Biochemist: The target is the sodium-specific ATP synthase epsilon chain from Thermosediminibacteraceae: MTFRFIMFSPSGSVEHDVTKLILPGLEGDIGVLARHAPEIIALRAGRLKVLGNDFEEYYSVGTGLVKVLPRETTVITEYFKRDGA

The starting design is a 64-residue minibinder: NKALEEINKKLLETIKEFDPITKEIEDREKKIRHLKILIKILKKMGDPGKPLLKEVKEYLKEVQ

The two are predicted to dock like this:
Amino acid sequence: MTFRFIMFSPSGSVEHDVTKLILPGLEGDIGVLARHAPEIIALRAGRLKVLGNDFEEYYSVGTGLVKVLPRETTVITEYFKRDGA
Amino acid sequence: NKALEEINKKLLETIKEFDPITKEIEDREKKIRHLKILIKILKKMGDPGKPLLKEVKEYLKEVQ
């Protein structure tokens, strides 16, 4: 089951339909799946993992906030960069 | 740059969605942490973020 992932920084944005996120939460890594209960998560600078049906991507992100809804997760962050280019 | 202006416009709209949720946080330390994160992001935006940055900074002073 997929959900929408959207991420913004002052310099860019990305969107994906994803199956799982692994977020660098302030108190440790947090996994997000579809149907996740509504939640606001604070991010530390770190690595954000994005998993889809046929892809896997990694981002370096700065401090940020995440709004989790059952079908959509929105990230705002100081910066992000796709890793492994 | 017109593409960057559009991204910053959408980012500001999104930050405004987080702002009322942050204000409803009951735990004072958690609220302060979230407000400081919003400030960091708004500072990175530069001029487009300045009006909202001023508002968030004023609220942080009231909370502290």
């Amino acid at each position: 089951m997929t959900f929408r992932f959207i991420m913004f920084s002052p310099s860019g944005s990305v969107e994906h339909d994803v199956t799982k996120l692994i977020l660098p939460g302030l108190e440790g890594d947090i996994g997000v799946l579809a149907r996740h209960a509504p939640e606001i998560i604070a991010l530390r600078a770190g690595r954000l993992k994005v998993l889809g049906n046929d892809f896997e991507e990694y981002y370096s992100v700065g401090t940020g906030l995440v709004k989790v809804l059952p079908r959509e997760t929105t990230v705002i962050t100081e910066y992000f960069k796709r890793d492994g280019a | 740059n017109k593409a960057l202006e559009e991204i910053n416009k959408k980012l500001l709209e999104t930050i405004k969605e987080f702002d009322p949720i942050t204000k409803e946080i009951e735990d004072r330390e958690k609220k302060i942490r979230h407000l400081k994160i919003l400030i960091k992001i708004l500072k990175k935006m530069g001029d487009p973020g300045k009006p909202l940055l001023k508002e968030v900074k004023e609220y942080l002073k009231e909370v502290q």

Where do they meet?

Structural biologist: Two binder helices lie across target strands bearing Phe8, Ile40, Leu65, Lys67 and Ile76, and reach loops bearing Pro10, Leu26 and Glu78. The structures and every change in binding are computed, with no measurement to confirm them. Each round edits the template, meaning the best design so far.

Biochemist: Take L11P with I21L. Binder Leu11 touches target Phe8, Ser9, Pro10 and Ile76, and Ile21 touches target Ile40. Is this variant predicted to be the better binder?

Structural biologist: No, predicted worse. Pro11 keeps only target Phe8, and binder Leu4 and Ile7 lose their contacts, though Leu21 adds target Lys67. Proline probably distorts the first helix, but the edits aren't separated.

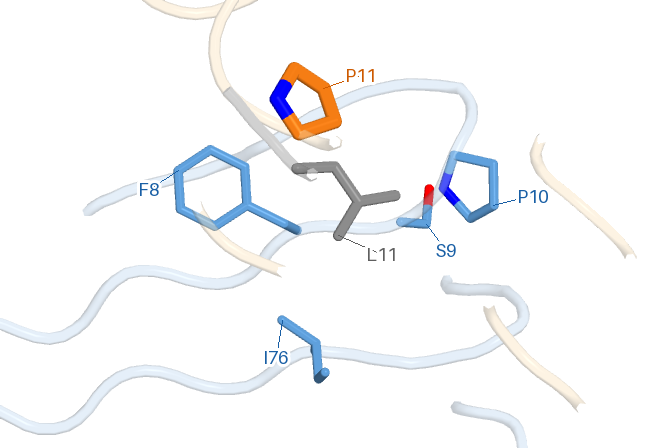
L11P beside target Phe8, Ser9, Pro10 and Ile76, with the old side chain gray, the new one orange and target residues blue. Each close-up shows one of several predicted models, with close polar atoms joined by dashes; the discussion ignores those that don't recur across predictions.

Biochemist: Binder Ile37 rests on target Thr63, Gly64 and Leu65. How would you describe the impact of I37Y, together with I21V beside target Ile40?

Structural biologist: Strongly negative, most likely. No reliable bound arrangement emerges, so there are no new contacts to read. Tyrosine may be too bulky to lie so close to the target backbone.

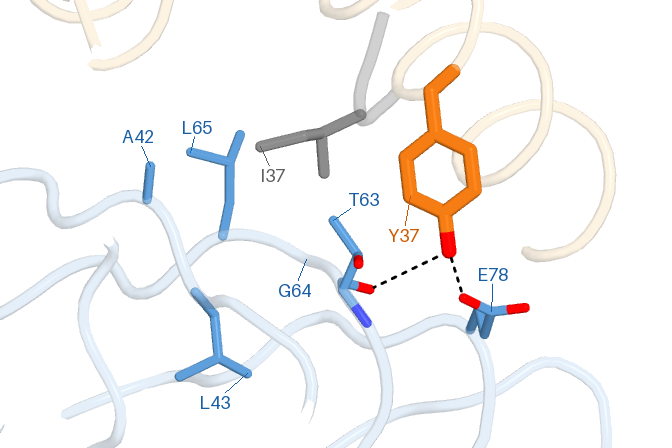
I37Y near target Ala42, Thr63, Gly64 and Leu65.

Biochemist: Binder Lys10 leans on target Phe8, and Arg33 on target Leu26. Does K10M with R33Q sacrifice binding strength?

Structural biologist: No, predicted strength is preserved. Both replacements keep those partners, suggesting that the contacts rely on the side chains' carbon atoms more than their charges. Without a gain, the template stays.

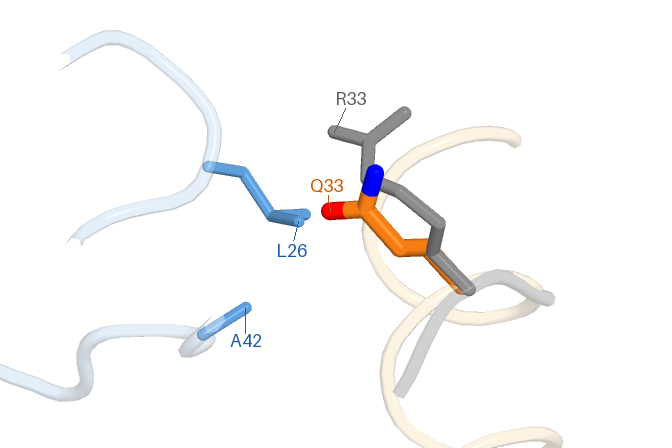
R33Q beside target Leu26 and Ala42.

Biochemist: I21D changes the binder's contact with target Ile40, and K40N replaces a lysine lying against target Glu78. Is this predicted to bind better?

Structural biologist: No, predicted worse. Asn40 still meets target Glu78, but Asp21 has no lasting partner, and binder Ile37 loses target Thr63. Either the missing hydrophobic contact or the missing positive charge near the glutamate could be responsible.

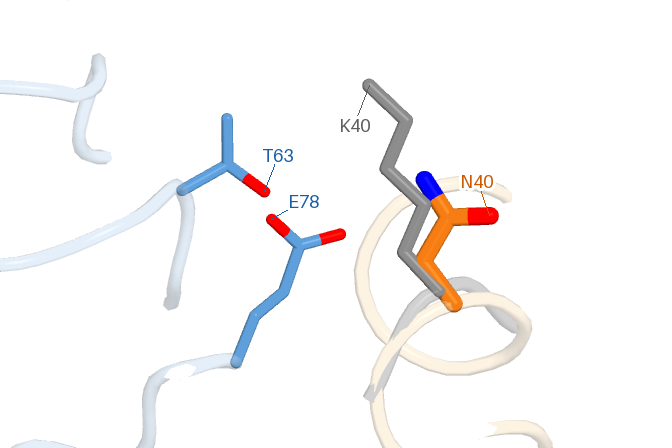
K40N near target Thr63 and Glu78.

Biochemist: Binder Lys44 touches target Pro10 and Glu78, sharing that proline with binder Leu11. What is the impact of L11S with K44G?

Structural biologist: Very negative, most likely. The new serine only grazes target Phe8 and Pro10, the glycine hardly reaches that proline, and binder Leu4, Leu38 and Ile41 each lose a contact. Such small residues probably leave the interface underfilled.

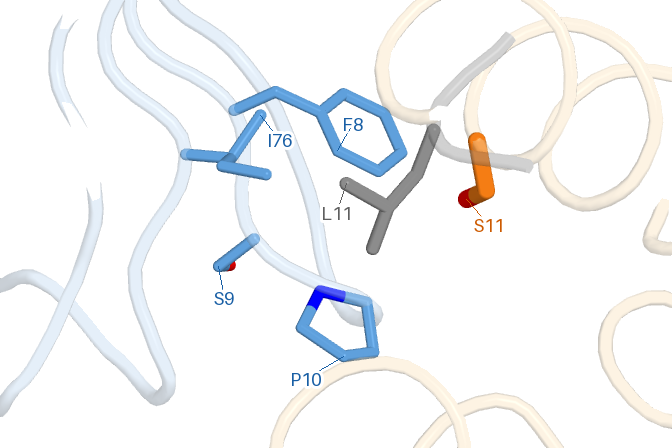
L11S against target Phe8, Ser9, Pro10 and Ile76.

Biochemist: Binder Ile41 covers target Ile76, Thr77 and Glu78. Does I41N, with K44F beside target Pro10 and Glu78, sacrifice strength?

Structural biologist: Yes, a great deal is predicted to go, and the binder can't be placed with confidence. A polar amide would cover target Ile76 poorly, and the rigid ring might crowd the loops, but neither is tested alone.

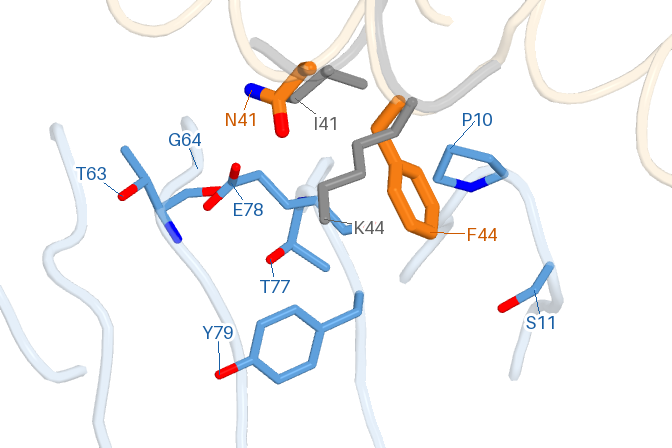
I41N and K44F laid onto the earlier design's pose, near target Pro10, Thr77 and Glu78.

Biochemist: L11I reshapes the leucine between target Phe8, Pro10 and Ile76, while R33E reverses the charge beside target Leu26. Is this the better binder in the prediction?

Structural biologist: No, predicted far worse. Ile11 loses target Ile76, which binder Ile15 picks up, and Glu33 still touches target Leu26. These modest shifts don't explain so large a drop; the new negative charge may contribute.

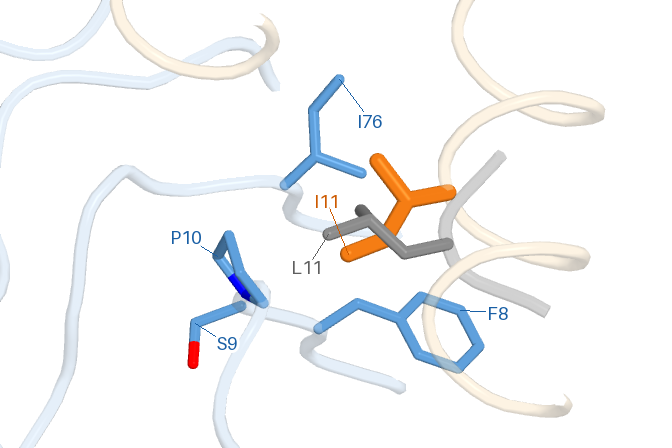
L11I with target Phe8, Ser9, Pro10 and Ile76.

Biochemist: Binder Phe18 spans target Ile40, Leu65, Val66, Lys67 and Ile76, and binder Leu38 also meets that Leu65. How would you describe the impact of F18L with L38K?

Structural biologist: Severely negative, most likely. The model settles on no trustworthy complex. Burying lysine against a hydrophobic residue could be costly, as could shrinking the ring next to it.

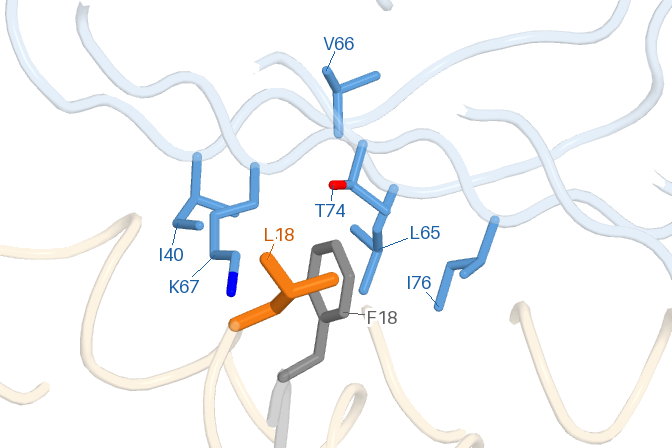
F18L laid onto the earlier design's pose, among target Ile40, Leu65, Lys67 and Ile76.

Biochemist: Binder Glu17 forms a salt bridge with target Lys67. Does E17D, with L11F at the patch around target Phe8 and Ile76, cost strength?

Structural biologist: Yes, the predicted loss is large. Yet Phe11 keeps all the leucine's partners and Asp17 keeps the bridge, while binder Thr14 loses target Ile76. The contacts alone don't account for it; a bulkier ring or a shorter bridge may strain the fit.

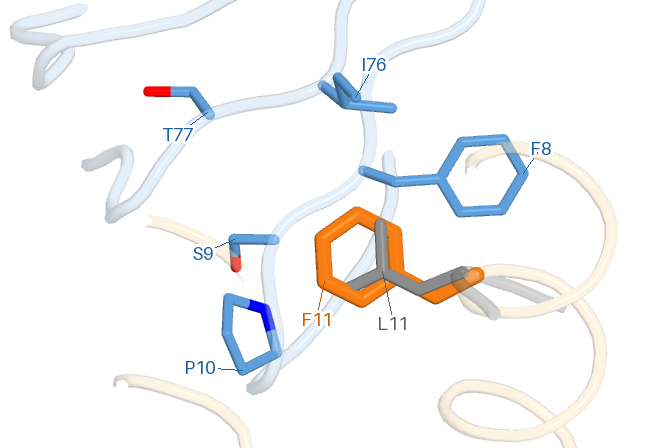
L11F near target Phe8, Pro10, Ile76 and Thr77.

Biochemist: L11I with F18M changes two binder residues that share target Ile76. Is that predicted to be better?

Structural biologist: No, predicted comparable. Both keep all their partners, so flexible methionine seems able to stand in for the ring. Tolerance of Ile11 here also casts suspicion on R33E earlier, although the accompanying edits differ.

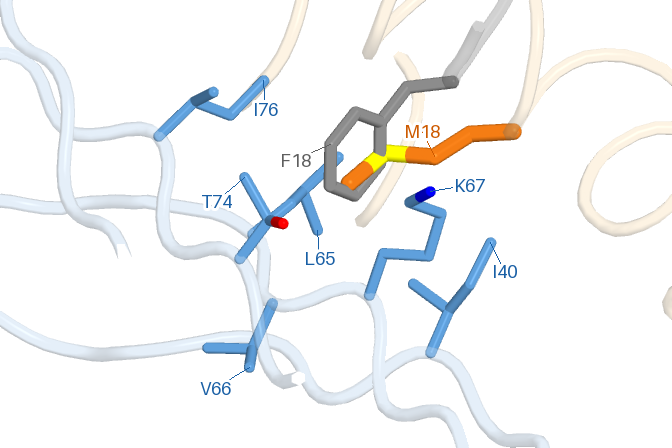
F18M among target Ile40, Leu65, Val66, Lys67 and Ile76.

Biochemist: Binder Asn8 touches target Pro10, while Thr22 has no consistent partner. What impact do N8H and T22I have?

Structural biologist: Positive, most likely, and both enter the template. His8 stays against target Pro10 and adds a hydrogen bond to its backbone, while Ile22 brushes target Leu65. The bond may secure the loop, and isoleucine may extend the hydrophobic face; either could supply the gain.

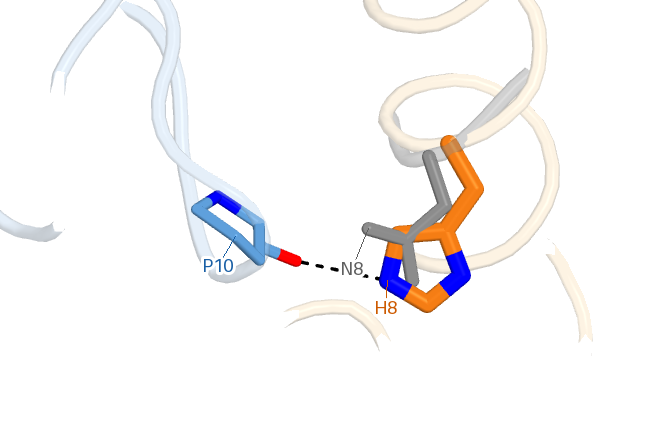
N8H beside target Pro10.

Biochemist: On that template, does L11W with F18V sacrifice strength? The old pair covers the target from Phe8 and Pro10 across Ile76 to Ile40.

Structural biologist: Yes, predicted strength falls sharply. Trp11 loses target Ser9, and Val18 retains only target Ile40 and Lys67. Binder His34 gains a hydrogen bond to the target's Ile40 backbone, while binder Ile41 loses contacts. Enlarging one residue and shrinking the other may tilt the binder.

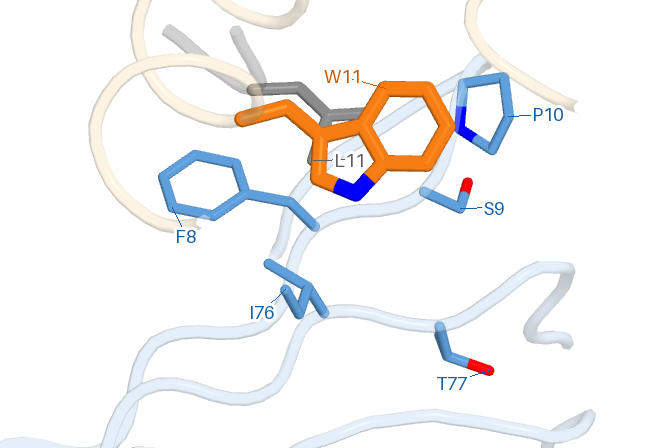
L11W against target Phe8, Ser9, Pro10 and Ile76.

Biochemist: L11R and F18E put charges on those same hydrophobic contacts. Is the variant predicted to bind better?

Structural biologist: No, predicted far worse, with no dependable placement on the target. Both charges would probably have to shed water against a largely nonpolar surface.

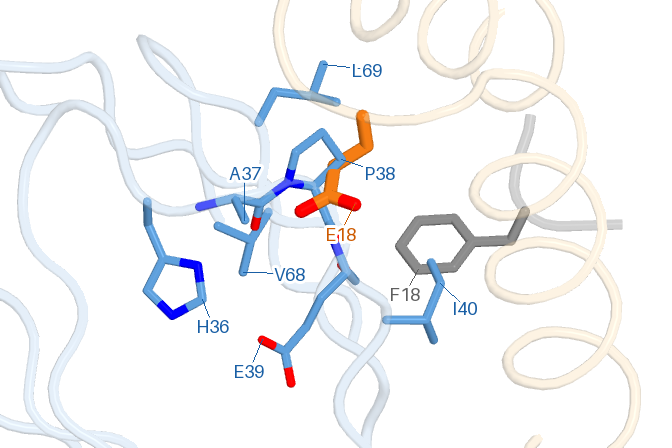
F18E laid onto the earlier design's pose, near target Pro38, Glu39 and Ile40.

Biochemist: Binder Pro20, in the first helix, and Lys61, in the third, make no stable target contact. How would you describe the impact of P20A with K61G?

Structural biologist: Positive, most likely, so both are carried forward. Neither new residue engages the target, so contacts offer no explanation. Replacing proline might steady the helix that presents binder Phe18.

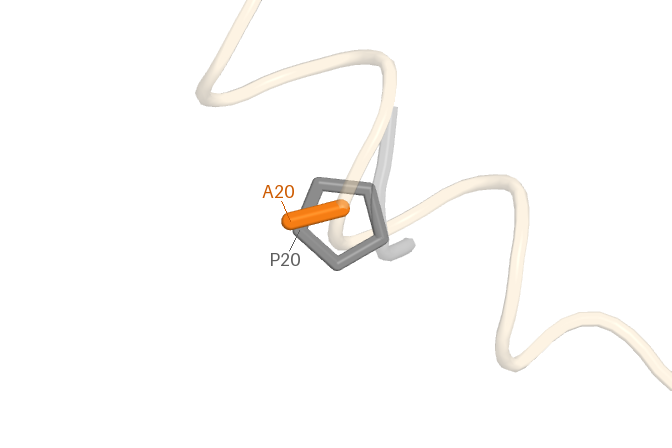
P20A, with no target residue close enough to draw.

Biochemist: Does F18Q with K44L sacrifice strength? The binder's ring sits among target Ile40, Leu65 and Ile76, and its lysine touches target Pro10 and Glu78.

Structural biologist: Yes, a large loss is expected. Gln18 holds only target Leu65 and Ile76, and Leu44 only target Glu78. Glutamine is about the size of the tolerated methionine, so polarity may be the trouble, though losing the lysine could matter too.

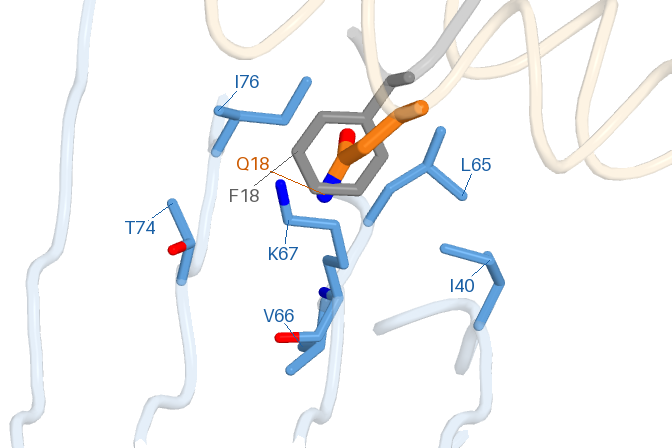
F18Q among target Ile40, Leu65, Lys67 and Ile76.

Biochemist: K30L and G61K alter binder positions without a regular target partner, the second restoring the original lysine. Is this predicted to be better?

Structural biologist: No, predicted comparable, and the template keeps Lys30 and Gly61. Neither replacement finds a partner. That Gly61 can be undone points toward P20A as the earlier benefit, unless Leu30 masks a loss.

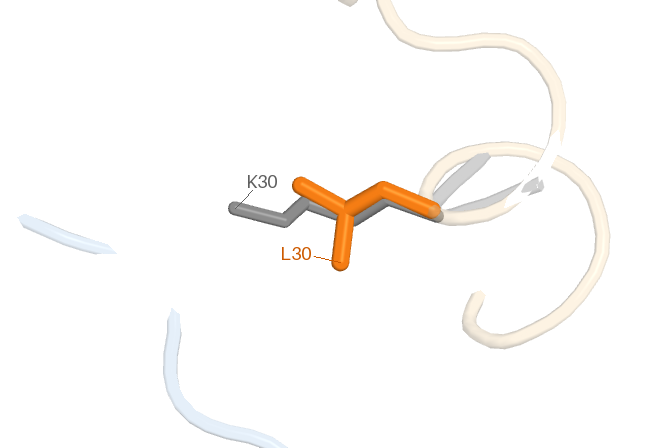
K30L, with no target residue near enough to show.

Biochemist: Binder Lys10 and Thr14 both touch target Phe8, and the threonine also meets target Ile76. What is the impact of K10L with T14M?

Structural biologist: Negligible, most likely, so neither is kept. Both still touch target Phe8, and Met14 trades target Ile76 for Thr74. The added hydrophobic surface seems to rearrange the packing without improving it.

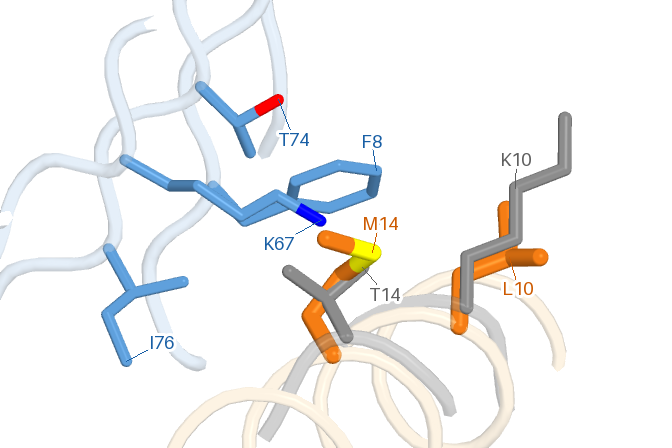
T14M and K10L near target Phe8, Lys67, Thr74 and Ile76.

Biochemist: In this template, binder Phe18 and Ile21 share target Ile40 and Lys67. Does F18L with I21V sacrifice strength?

Structural biologist: No, modelled strength is preserved, and the template stands. Leu18 gives up only target Val66, and Val21 keeps target Ile40. Smaller hydrophobic residues apparently suffice, which suggests that L38K and I37Y drove the earlier losses, although the template has since changed.

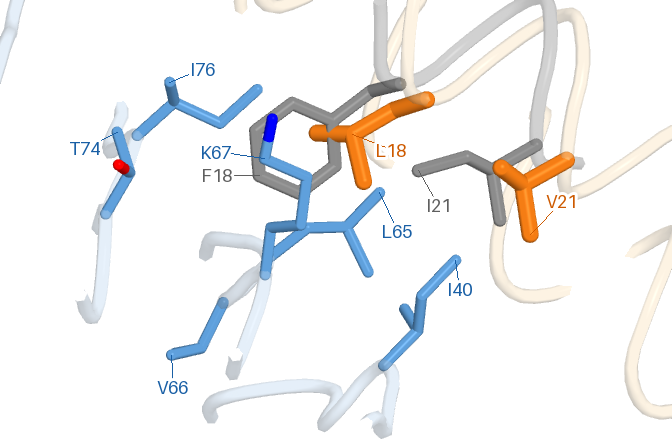
F18L and I21V among target Ile40, Leu65, Val66, Lys67 and Ile76.

Biochemist: Which design comes out best overall?

Structural biologist: The one carrying N8H, P20A, T22I and K61G, predicted to bind far better than the start, with a confidently modelled interface: NKALEEIHKKLLETIKEFDAIIKEIEDREKKIRHLKILIKILKKMGDPGKPLLKEVKEYLGEVQ

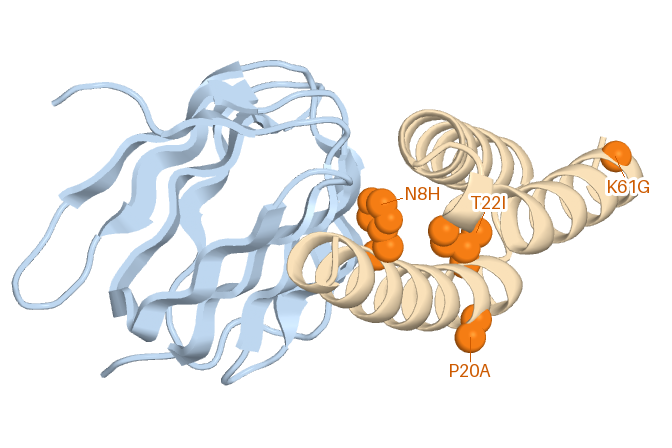
The final complex, with the target pale blue, the binder pale orange and side chains that differ from the start as orange spheres.

Biochemist: So what does this target want from a binder?

Structural biologist: The predictions favor a closely fitted hydrophobic face over target Phe8, Pro10, Ile40, Leu65 and Ile76. Because the edits come in pairs, preferences at single positions are inferences. Binder position 11 suits leucine, with isoleucine tolerated in one setting. Position 18 suits phenylalanine, methionine or leucine, and Ile21, Ile37, Leu38 and Ile41 complete the face.

Around it, the favored design has His8 bonding to the target's Pro10 backbone, Glu17 paired with target Lys67, and Lys40 and Lys44 beside target Glu78. It also has Ile22 at the edge and alanine in place of the helical proline at 20. Binder positions 10 and 14 accept hydrophobic replacements, and 33 accepts glutamine.

The predictions argue against proline, serine, arginine or aromatic rings at binder position 11, valine at 18, tyrosine at 37 and possibly glutamate at 33. Above all, they favor keeping polar and charged side chains out of the hydrophobic face.